The starting design is a helical minibinder of 76 residues, set against an archaeal SMODS-associated and fused to various effectors domain-containing protein. All structures and outcomes described here are computed rather than measured.

Target sequence: MAKIIVIEIGKSVVGAVIKHLGRPYAVVSYPREVHINEFKKIVKEAYQKINDALSSNEYSSEGNSSDSDNEVWLILSGPLALIFQLGQVVGEMDNVKILQYYNGEYHIVPSISKDELSK

Starting binder sequence: MSKFDKLYAAVADPIAEIEDETDDNYEARKKSIKVIVEKGRERGLSKEEIKKFAHELFGLGENYDELDRLIDKLMQ

This is the structural model for those sequences.
């Protein structure tokens, strides 16, 4: 089972996440407007949660785990600049997927590889 | 299914509705806490288990003292 992480600033979305995807592994929630001087702290908090989830997924003794058991799924809701800043620090993590809410459902945003970018 | 898993299933629809219908984020949170207490008590959770559940659901972003006080009040 993928580990769901919810990052929500302003309006809460965690109820919808539980309804459609189930119990989250972690939630970072600021149910208010946040000031730009808070962005660094919040991004560091979220980054730590993502790393914690990835560390708990890693098994040095590789066995028969399914691919979805090793994934982190991110639900992101908040100021665009904060979310972009988080993306800059997360970078291209192999086992991290971004989910987009669209038409009443959550959809995994397809990954883009470096090979695709250098066509 | 654990007590927490059952509670997550029970609160999902009402909390999603509260999120959709309530513009003020703090009011939405208070309404969601009321649902959690109501559904948690129905399912035999203790006050401490309900507090732990609420802390998980609302994350580490804000001070838990106000949530704990509201839970205490609702479970008097």
């Amino acid at each position: 089972m993928a580990k769901i992480i919810v990052i929500e600033i302003g309006k809460s979305v965690v109820g919808a996440v539980i309804k459609h995807l189930g119990r989250p592994y972690a939630v970072v929630s600021y149910p208010r407007e946040v000031h730009i001087n808070e962005f660094k702290k919040i991004v560091k908090e979220a980054y730590q949660k993502i790393n914690d989830a990835l560390s708990s997924n890693e098994y040095s003794s590789e066995g028969n785990s399914s691919d979805s058991d090793n994934e982190v799924w991110l639900i992101l809701s908040g100021p665009l600049a904060l979310i972009f800043q988080l993306g800059q620090v997360v970078g291209e993590m192999d086992n991290v997927k971004i989910l987009q809410y669209y038409n009443g459902e959550y959809h995994i945003v397809p990954s883009i590889s470096k090979d695709e970018l250098s066509k | 299914m654990s007590k927490f898993d059952k509670l997550y299933a029970a609160v999902a629809d009402p909390i999603a509705e509260i999120e959709d219908e309530t513009d003020d984020n703090y009011e939405a949170r208070k309404k969601s806490i009321k649902v959690i207490v109501e559904k948690g008590r129905e399912r035999g959770l203790s006050k401490e288990e309900i507090k732990k559940f609420a802390h998980e659901l609302f994350g580490l972003g804000e001070n838990y003292d106000e949530l704990d006080r509201l839970i205490d009040k609702l479970m008097q």

The binder's first helix lies along a target helix, with Tyr8, Ala12, Ile15 and Ala16 covering target Gly15, Ile18 and Lys19. Binder Glu19 hydrogen-bonds to the backbone of target Val14, Gly15 and Ala16. The binder's second helix meets target Pro31, its third rests Leu57 on target Val14 and Ile18, and its acidic residues pair with target Lys19, Arg23 and Arg32. This design is the first baseline, and only a variant that improves on the baseline replaces it.

Trial 1 is A12Q+R29F. Binder Ala12 touches target Ile18 and Lys19, while binder Arg29 pairs with target Glu8, hydrogen-bonds to Ser12 and Ser29, and touches Pro31. The predicted effect on binding is a large impairment. No reliable pose emerges, so crowding at position 12 and lost polar bonds at 29 both remain possible causes.

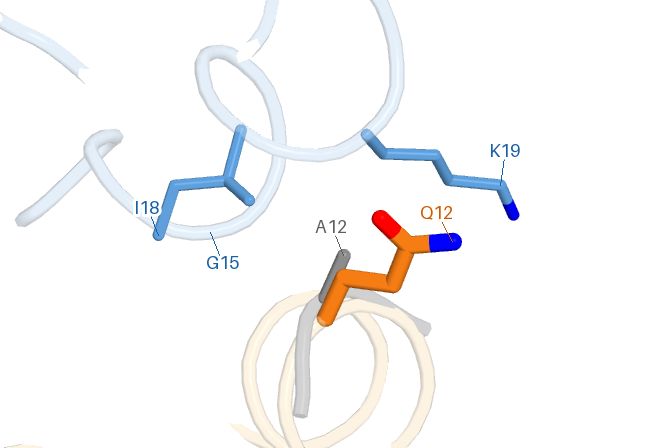
A12Q beside target Gly15, Ile18 and Lys19, with the old side chain gray, the new one orange and target residues blue. Each close-up shows one of several predicted models, with close polar atoms joined by dashes; the text goes by what most predictions agree on, which may be fewer bonds.

Trial 2, N25P+L60S, changes second-helix Asn25, which hydrogen-bonds to the backbone of target Gly10 and touches Pro31, and binder loop residue Leu60, which has no stable partner. For this binder, the pair is predicted to help binding, and it enters the baseline. Pro25 fits against target Gly10, Lys11 and Pro31, while binder Ser60 bonds backbone to backbone with target Val27 and hydrogen-bonds to Glu45. Either gain may offset binder Arg29's lost bonds to target Glu8 and Ser12.

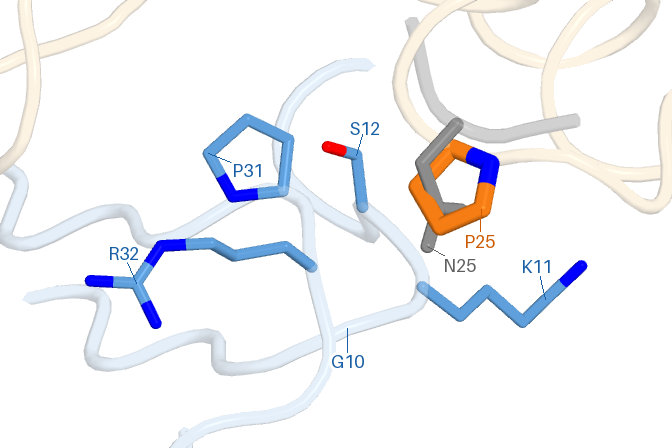
N25P among target Gly10, Lys11 and Pro31.

Trial 3 is E56A+L57Y+G59L. Binder Glu56 pairs with target Arg23, Leu57 rests on target Val14 and Ile18, and Gly59 grazes target Val27. The binder ends up binding far worse in the prediction. It has no dependable placement, perhaps because a salt bridge is removed as bulk is added.

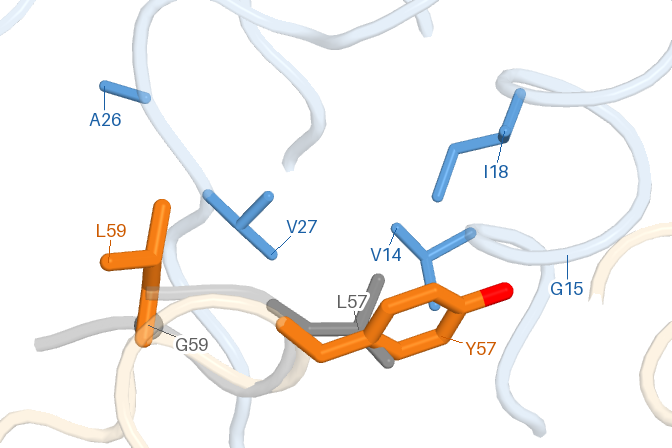
L57Y+G59L near target Val14, Ile18 and Val27.

Trial 4, D13Q+F58S, replaces binder Asp13, salt-bridged to target Lys19, and Phe58, which skims target Val27 and Ser29. Carrying both, the binder probably binds no differently from the baseline, which stays. Gln13 hydrogen-bonds to target Lys19, suggesting that a neutral polar partner can serve this lysine.

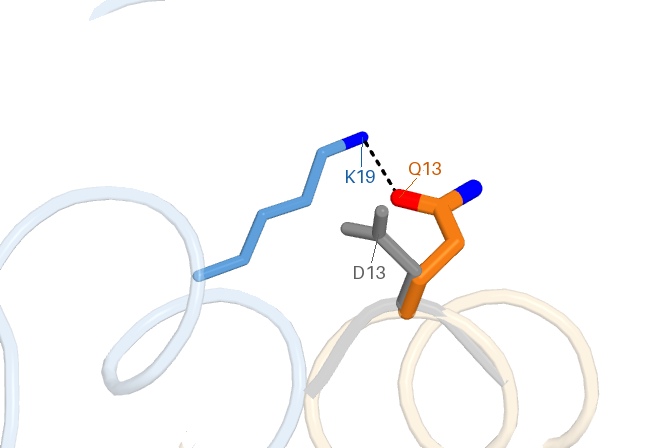
D13Q next to target Lys19.

Trial 5, Y8L+L57V, alters binder Tyr8, against target Ile18 and Arg23, and Leu57, against target Val14 and Ile18. With these substitutions, the modelled interaction is undermined. Leu8 keeps both partners, but Val57 only brushes the target, so valine may be too short for this hydrophobic patch.

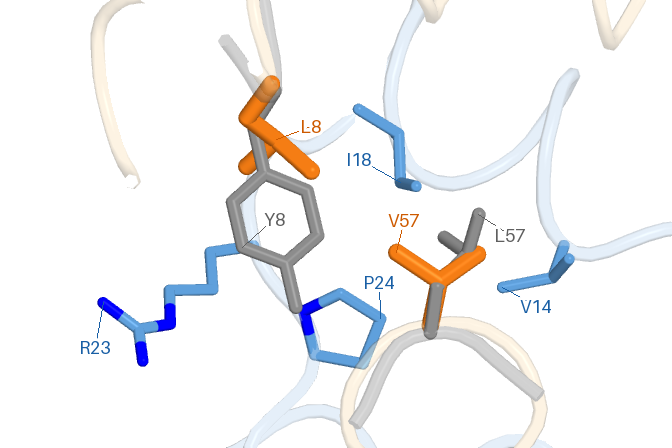
Y8L+L57V around target Val14, Ile18 and Arg23.

Trial 6 is E56Y+G61W+E62F. Binder Glu56 pairs with target Arg23, and Gly61 lightly meets target Ser29, Tyr30 and Glu45. Binder Glu62 pairs with target Arg32, touches Tyr30 and shares a backbone bond with Ser29. So modified, the binder's predicted affinity falls sharply. The pose is unresolved, plausibly because two salt bridges are traded for three bulky rings.

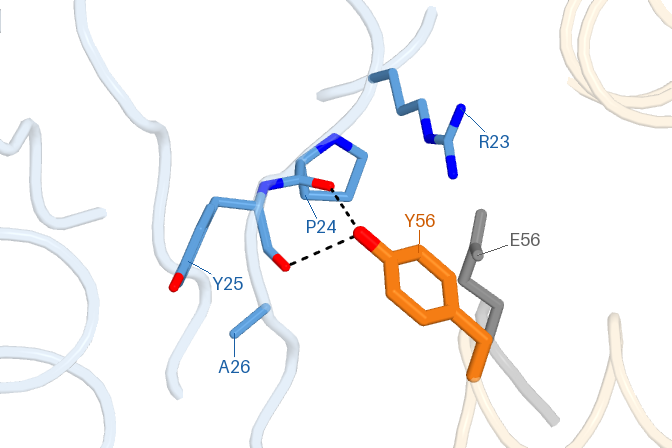
E56Y near target Arg23, Pro24 and Tyr25.

Trial 7, A12I+E56L, changes binder Ala12, beside target Ile18 and Lys19, and Glu56, the partner of target Arg23. The computed result is a probable impairment. Ile12 adds contact with target Gly15, but Leu56 finds no lasting partner, and binder Asp13, Ile15 and Leu57 each lose some packing. These losses may outweigh the gains, which also include restored bonds from binder Arg29.

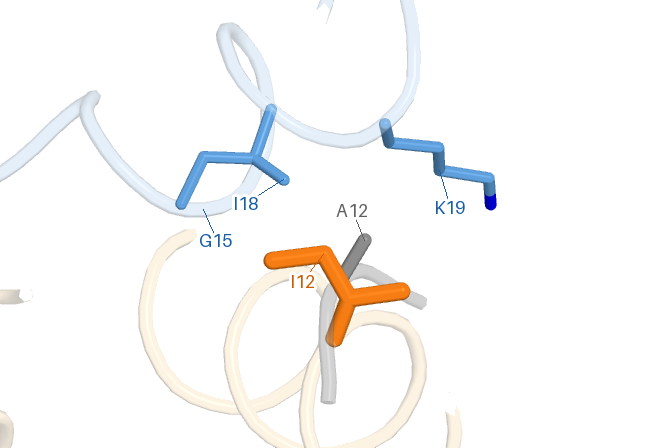
A12I facing target Gly15, Ile18 and Lys19.

Trial 8, G61P+Y64R, replaces binder Gly61, in slight contact with target Ser29, Tyr30 and Glu45, and fourth-helix Tyr64, which has no regular target contact. For this binder, the pair is predicted to be binding-neutral, and it is not kept. Pro61 just reaches target Glu45 and Arg64 remains unengaged, consistent with both being peripheral.

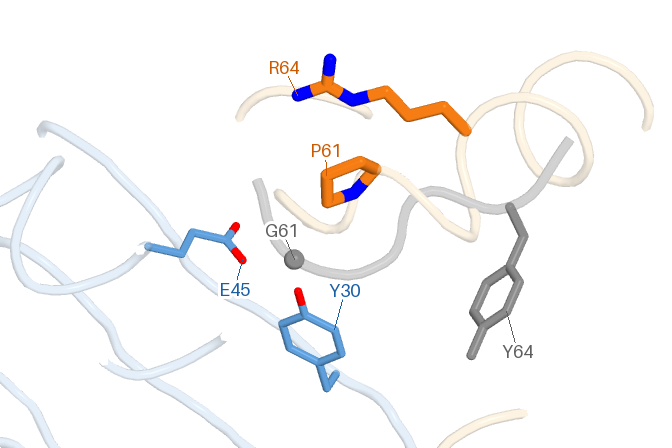
G61P+Y64R near target Tyr30 and Glu45, with the old binder laid onto the new pose.

Trial 9 is D13Q+S60Q+E62Y. Binder Asp13 pairs with target Lys19, Ser60 bonds to target Val27 and Glu45, and Glu62 engages target Ser29, Tyr30 and Arg32. As for this variant, it is expected to bind worse. Gln60 keeps the backbone bond and touches target Lys49 but loses Glu45, and Tyr62 only rests on target Pro31. Gln13 behaves as in trial 4, making the loop substitutions the likelier cause.

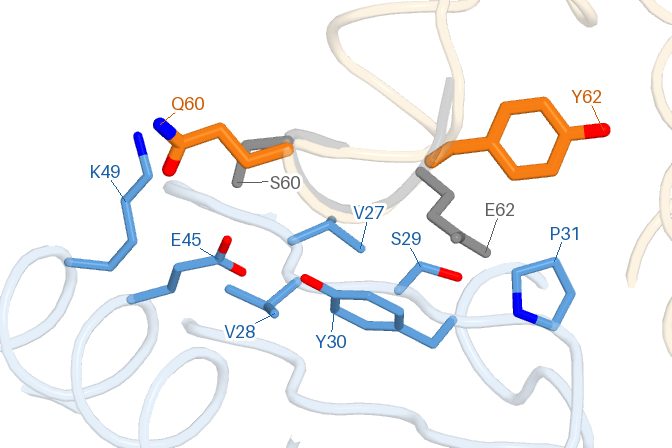
S60Q+E62Y with target Val27, Pro31, Glu45 and Lys49.

Trial 10 is E19I+L57M. Binder Glu19 contacts target Lys11 through Ala16, largely by hydrogen bonds to their backbone, and binder Leu57 covers target Val14 and Ile18. Carrying both substitutions, the binder is predicted to be far weaker than the baseline. No trustworthy pose results. A carboxylate suits the exposed amides at the start of a helix, and isoleucine cannot bond to them, a likely cause although Met57 may contribute.

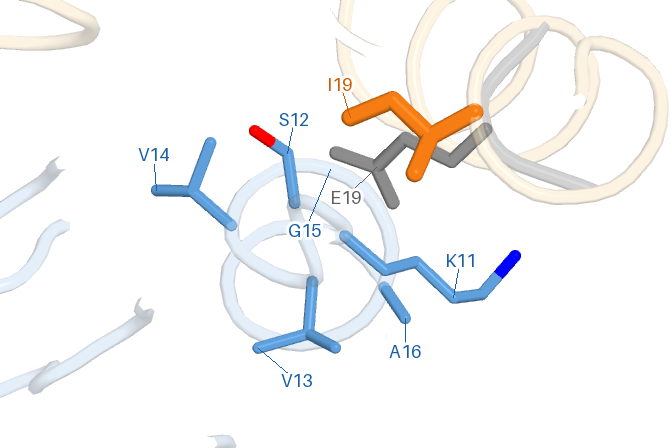
E19I beside target Lys11 through Ala16, with the variant laid onto the earlier pose.

Trial 11, I15S+E62Q, changes binder Ile15, lying over target Gly15, and Glu62, which engages target Ser29, Tyr30 and Arg32. Due to the pair, the predicted interaction is severely undermined. The binder's placement is uncertain, and the loss of either hydrophobic cover or negative charge could be responsible.

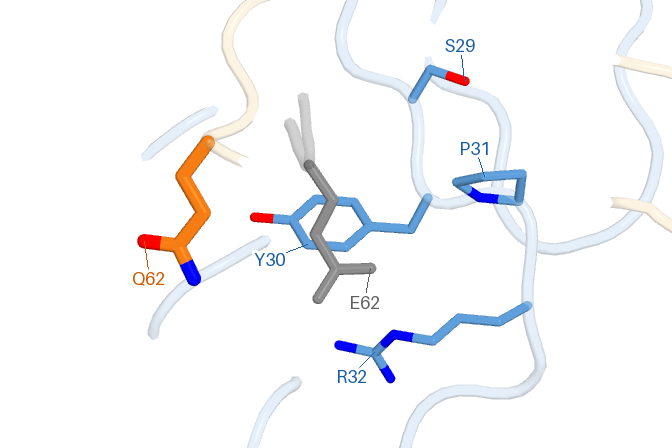
E62Q near target Ser29, Tyr30 and Arg32, with the variant laid onto the earlier pose.

Trial 12, I15H+A16H, replaces binder Ile15 and Ala16, both against target Gly15. Through this change, computed affinity falls steeply. No convincing complex forms, possibly because the close approach that glycine allows leaves no room for two polar rings.

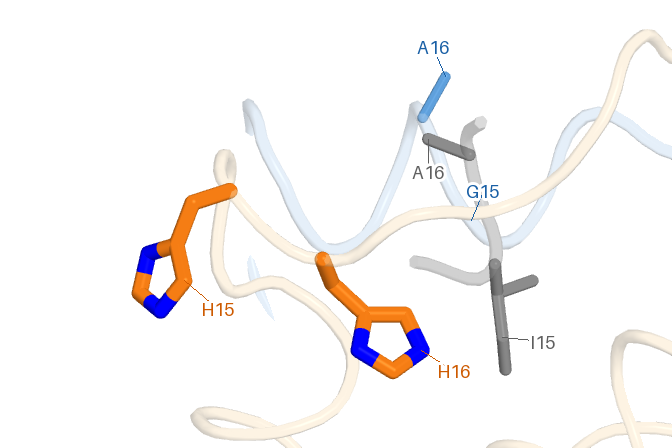
I15H+A16H opposite target Gly15 and Ala16, with the variant laid onto the earlier pose.

Trial 13, Y26F+L57Y, alters binder Tyr26, which grazes target Pro31, and Leu57, on target Val14 and Ile18. The prediction is a large impairment. Both new residues keep the old contacts, and only binder Ala16's packing against target Gly15 disappears. The contacts do not explain so large a drop.

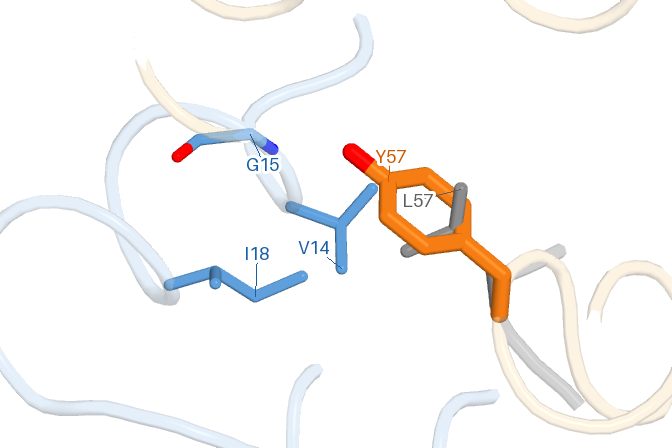
L57Y beside target Val14, Gly15 and Ile18.

Trial 14 is R29Q+S60A. Binder Arg29 hydrogen-bonds to target Ser29 and touches Pro31, while binder Ser60 bonds to target Val27 and Glu45. For this binder, the pair is expected to hinder binding. Gln29 scarcely reaches target Pro31, and Ala60 keeps only the backbone bond, so lost side-chain hydrogen bonds are a plausible reason.

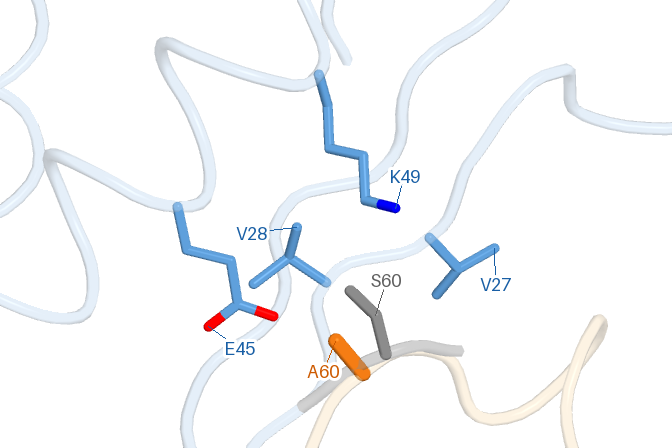
S60A near target Val27 and Glu45.

Trial 15 is F4I+A12G+R29H. Binder Phe4 skims target Arg23, Ala12 touches target Ile18 and Lys19, and Arg29 meets target Ser29 and Pro31. The binder ends up binding better in the prediction, and all three substitutions join the baseline. Ile4 and Gly12 make only faint contact, while His29 hydrogen-bonds to target Ser12 and lies against Pro31. Binder Glu19 gains contacts with target Ser12 and Gly15, and binder Ser60 exchanges its earlier bonds for one to the backbone of target Ser29. A snugger fit around target Ser12 may explain the gain, but no single substitution can be credited.

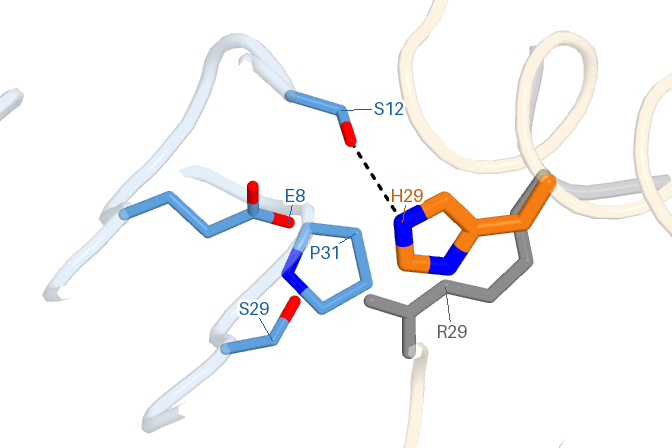
R29H among target Glu8, Ser12, Ser29 and Pro31.

Trial 16, I15M+N63H, changes binder Ile15, over target Gly15, and loop residue Asn63, which brushes target Pro31. Carrying both, the binder is predicted to be stronger than the baseline and replaces it. Met15 spans target Gly15 and Ile18, and His63 settles against target Pro31. The flexible methionine and the flat ring may each bury more nonpolar surface.

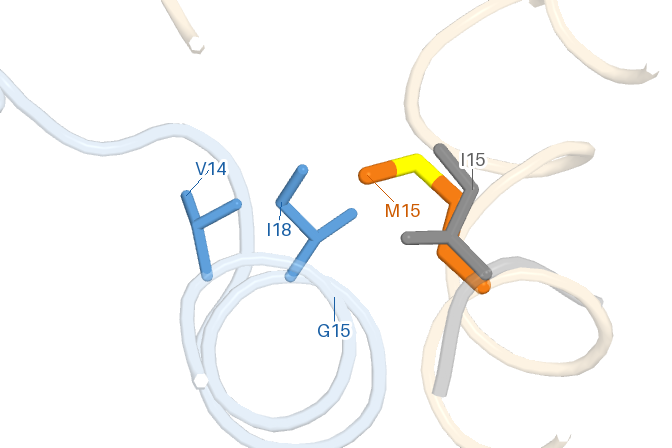
I15M beside target Val14, Gly15 and Ile18.

Trial 17, D23S+A28M, replaces binder Asp23 in a loop and Ala28 in the second helix, neither in lasting contact with the target. With this pair, the modelled interaction is undermined. Ser23 stays unengaged and Met28 reaches target Ser12, but binder Met15, Pro25 and Tyr26 lose contact with target Ile18, Lys11 and Pro31, respectively. The added bulk may wedge the surfaces apart.

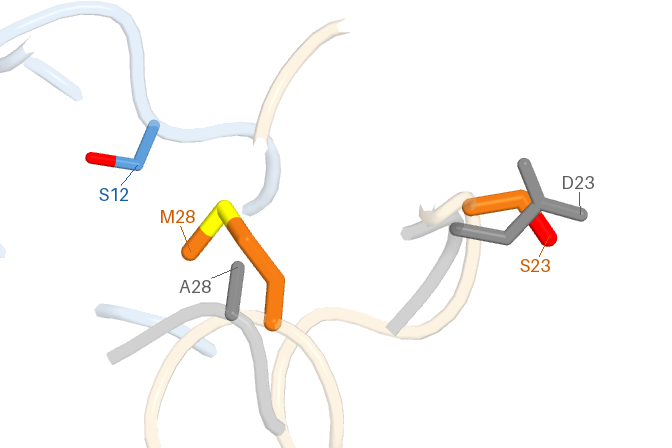
D23S+A28M with target Ser12.

Trial 18, D13E+A28M, changes binder Asp13, which touches target Lys19, and again the unengaged Ala28. So modified, the binder's expected affinity falls. Glu13 keeps the lysine contact and Met28 meets target Ser12, while binder Met15 and Pro25 again lose packing. The repetition points to A28M, although it is never tested alone.

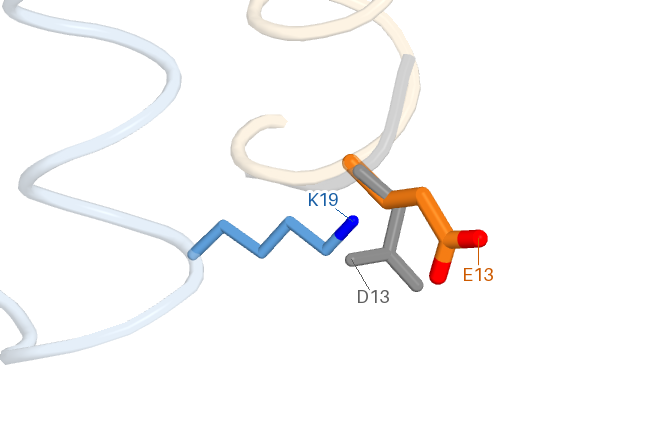
D13E next to target Lys19.

Trial 19 is Y8K+G12Q+E62D. Binder Tyr8 covers target Ile18 and Arg23, Gly12 grazes target Gly15, Ile18 and Lys19, and Glu62 pairs with target Arg32. The computed effect is a severe impairment. Lys8 loses target Ile18, which Gln12 now touches, and remains against the positive target Arg23. Asp62 keeps the salt bridge but lies near target Glu38. Charge repulsion and crowding at position 12 could both contribute.

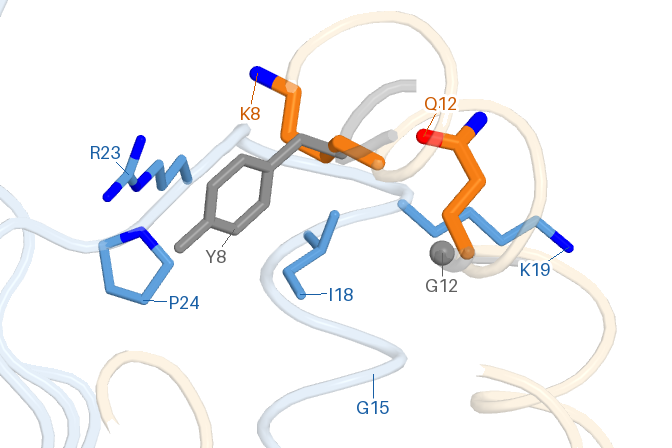
Y8K+G12Q near target Ile18, Lys19 and Arg23.

The best design overall comes from trial 16 and carries F4I+A12G+I15M+N25P+R29H+L60S+N63H. It is predicted to bind far better than the starting design, with a confidently modelled interface.

Final binder sequence: MSKIDKLYAAVGDPMAEIEDETDDPYEAHKKSIKVIVEKGRERGLSKEEIKKFAHELFGSGEHYDELDRLIDKLMQ

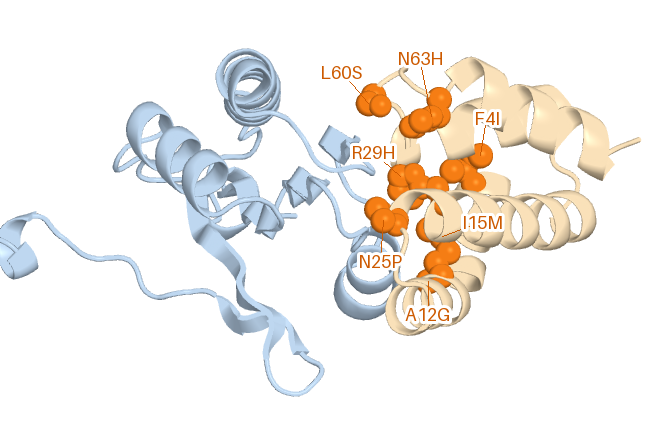
The final complex, with the target pale blue, the binder pale orange and side chains that differ from the start as orange spheres.

Because every trial combines substitutions, the preferences at single positions are inferences. The predictions favor a binder anchored by Glu19 at the start of the target helix. Along that helix they favor small residues at binder positions 12 and 16, with Tyr8, Met15 and Leu57 giving hydrophobic cover around target Ile18. Around target Pro31 they favor the rings of binder Pro25, Tyr26, His29 and His63, with His29 also hydrogen-bonding to target Glu8 and Ser12. At the edges they favor serine at binder position 60 and glutamates at 56 and 62, facing target Arg23 and Arg32. Binder positions 13, 58, 61 and 64 appear more tolerant. The predictions weigh against bulk at binder positions 12, 16 and 28, polar residues at 15, a positive charge at 8, and replacing Leu57 or the glutamates at 19, 56 and 62.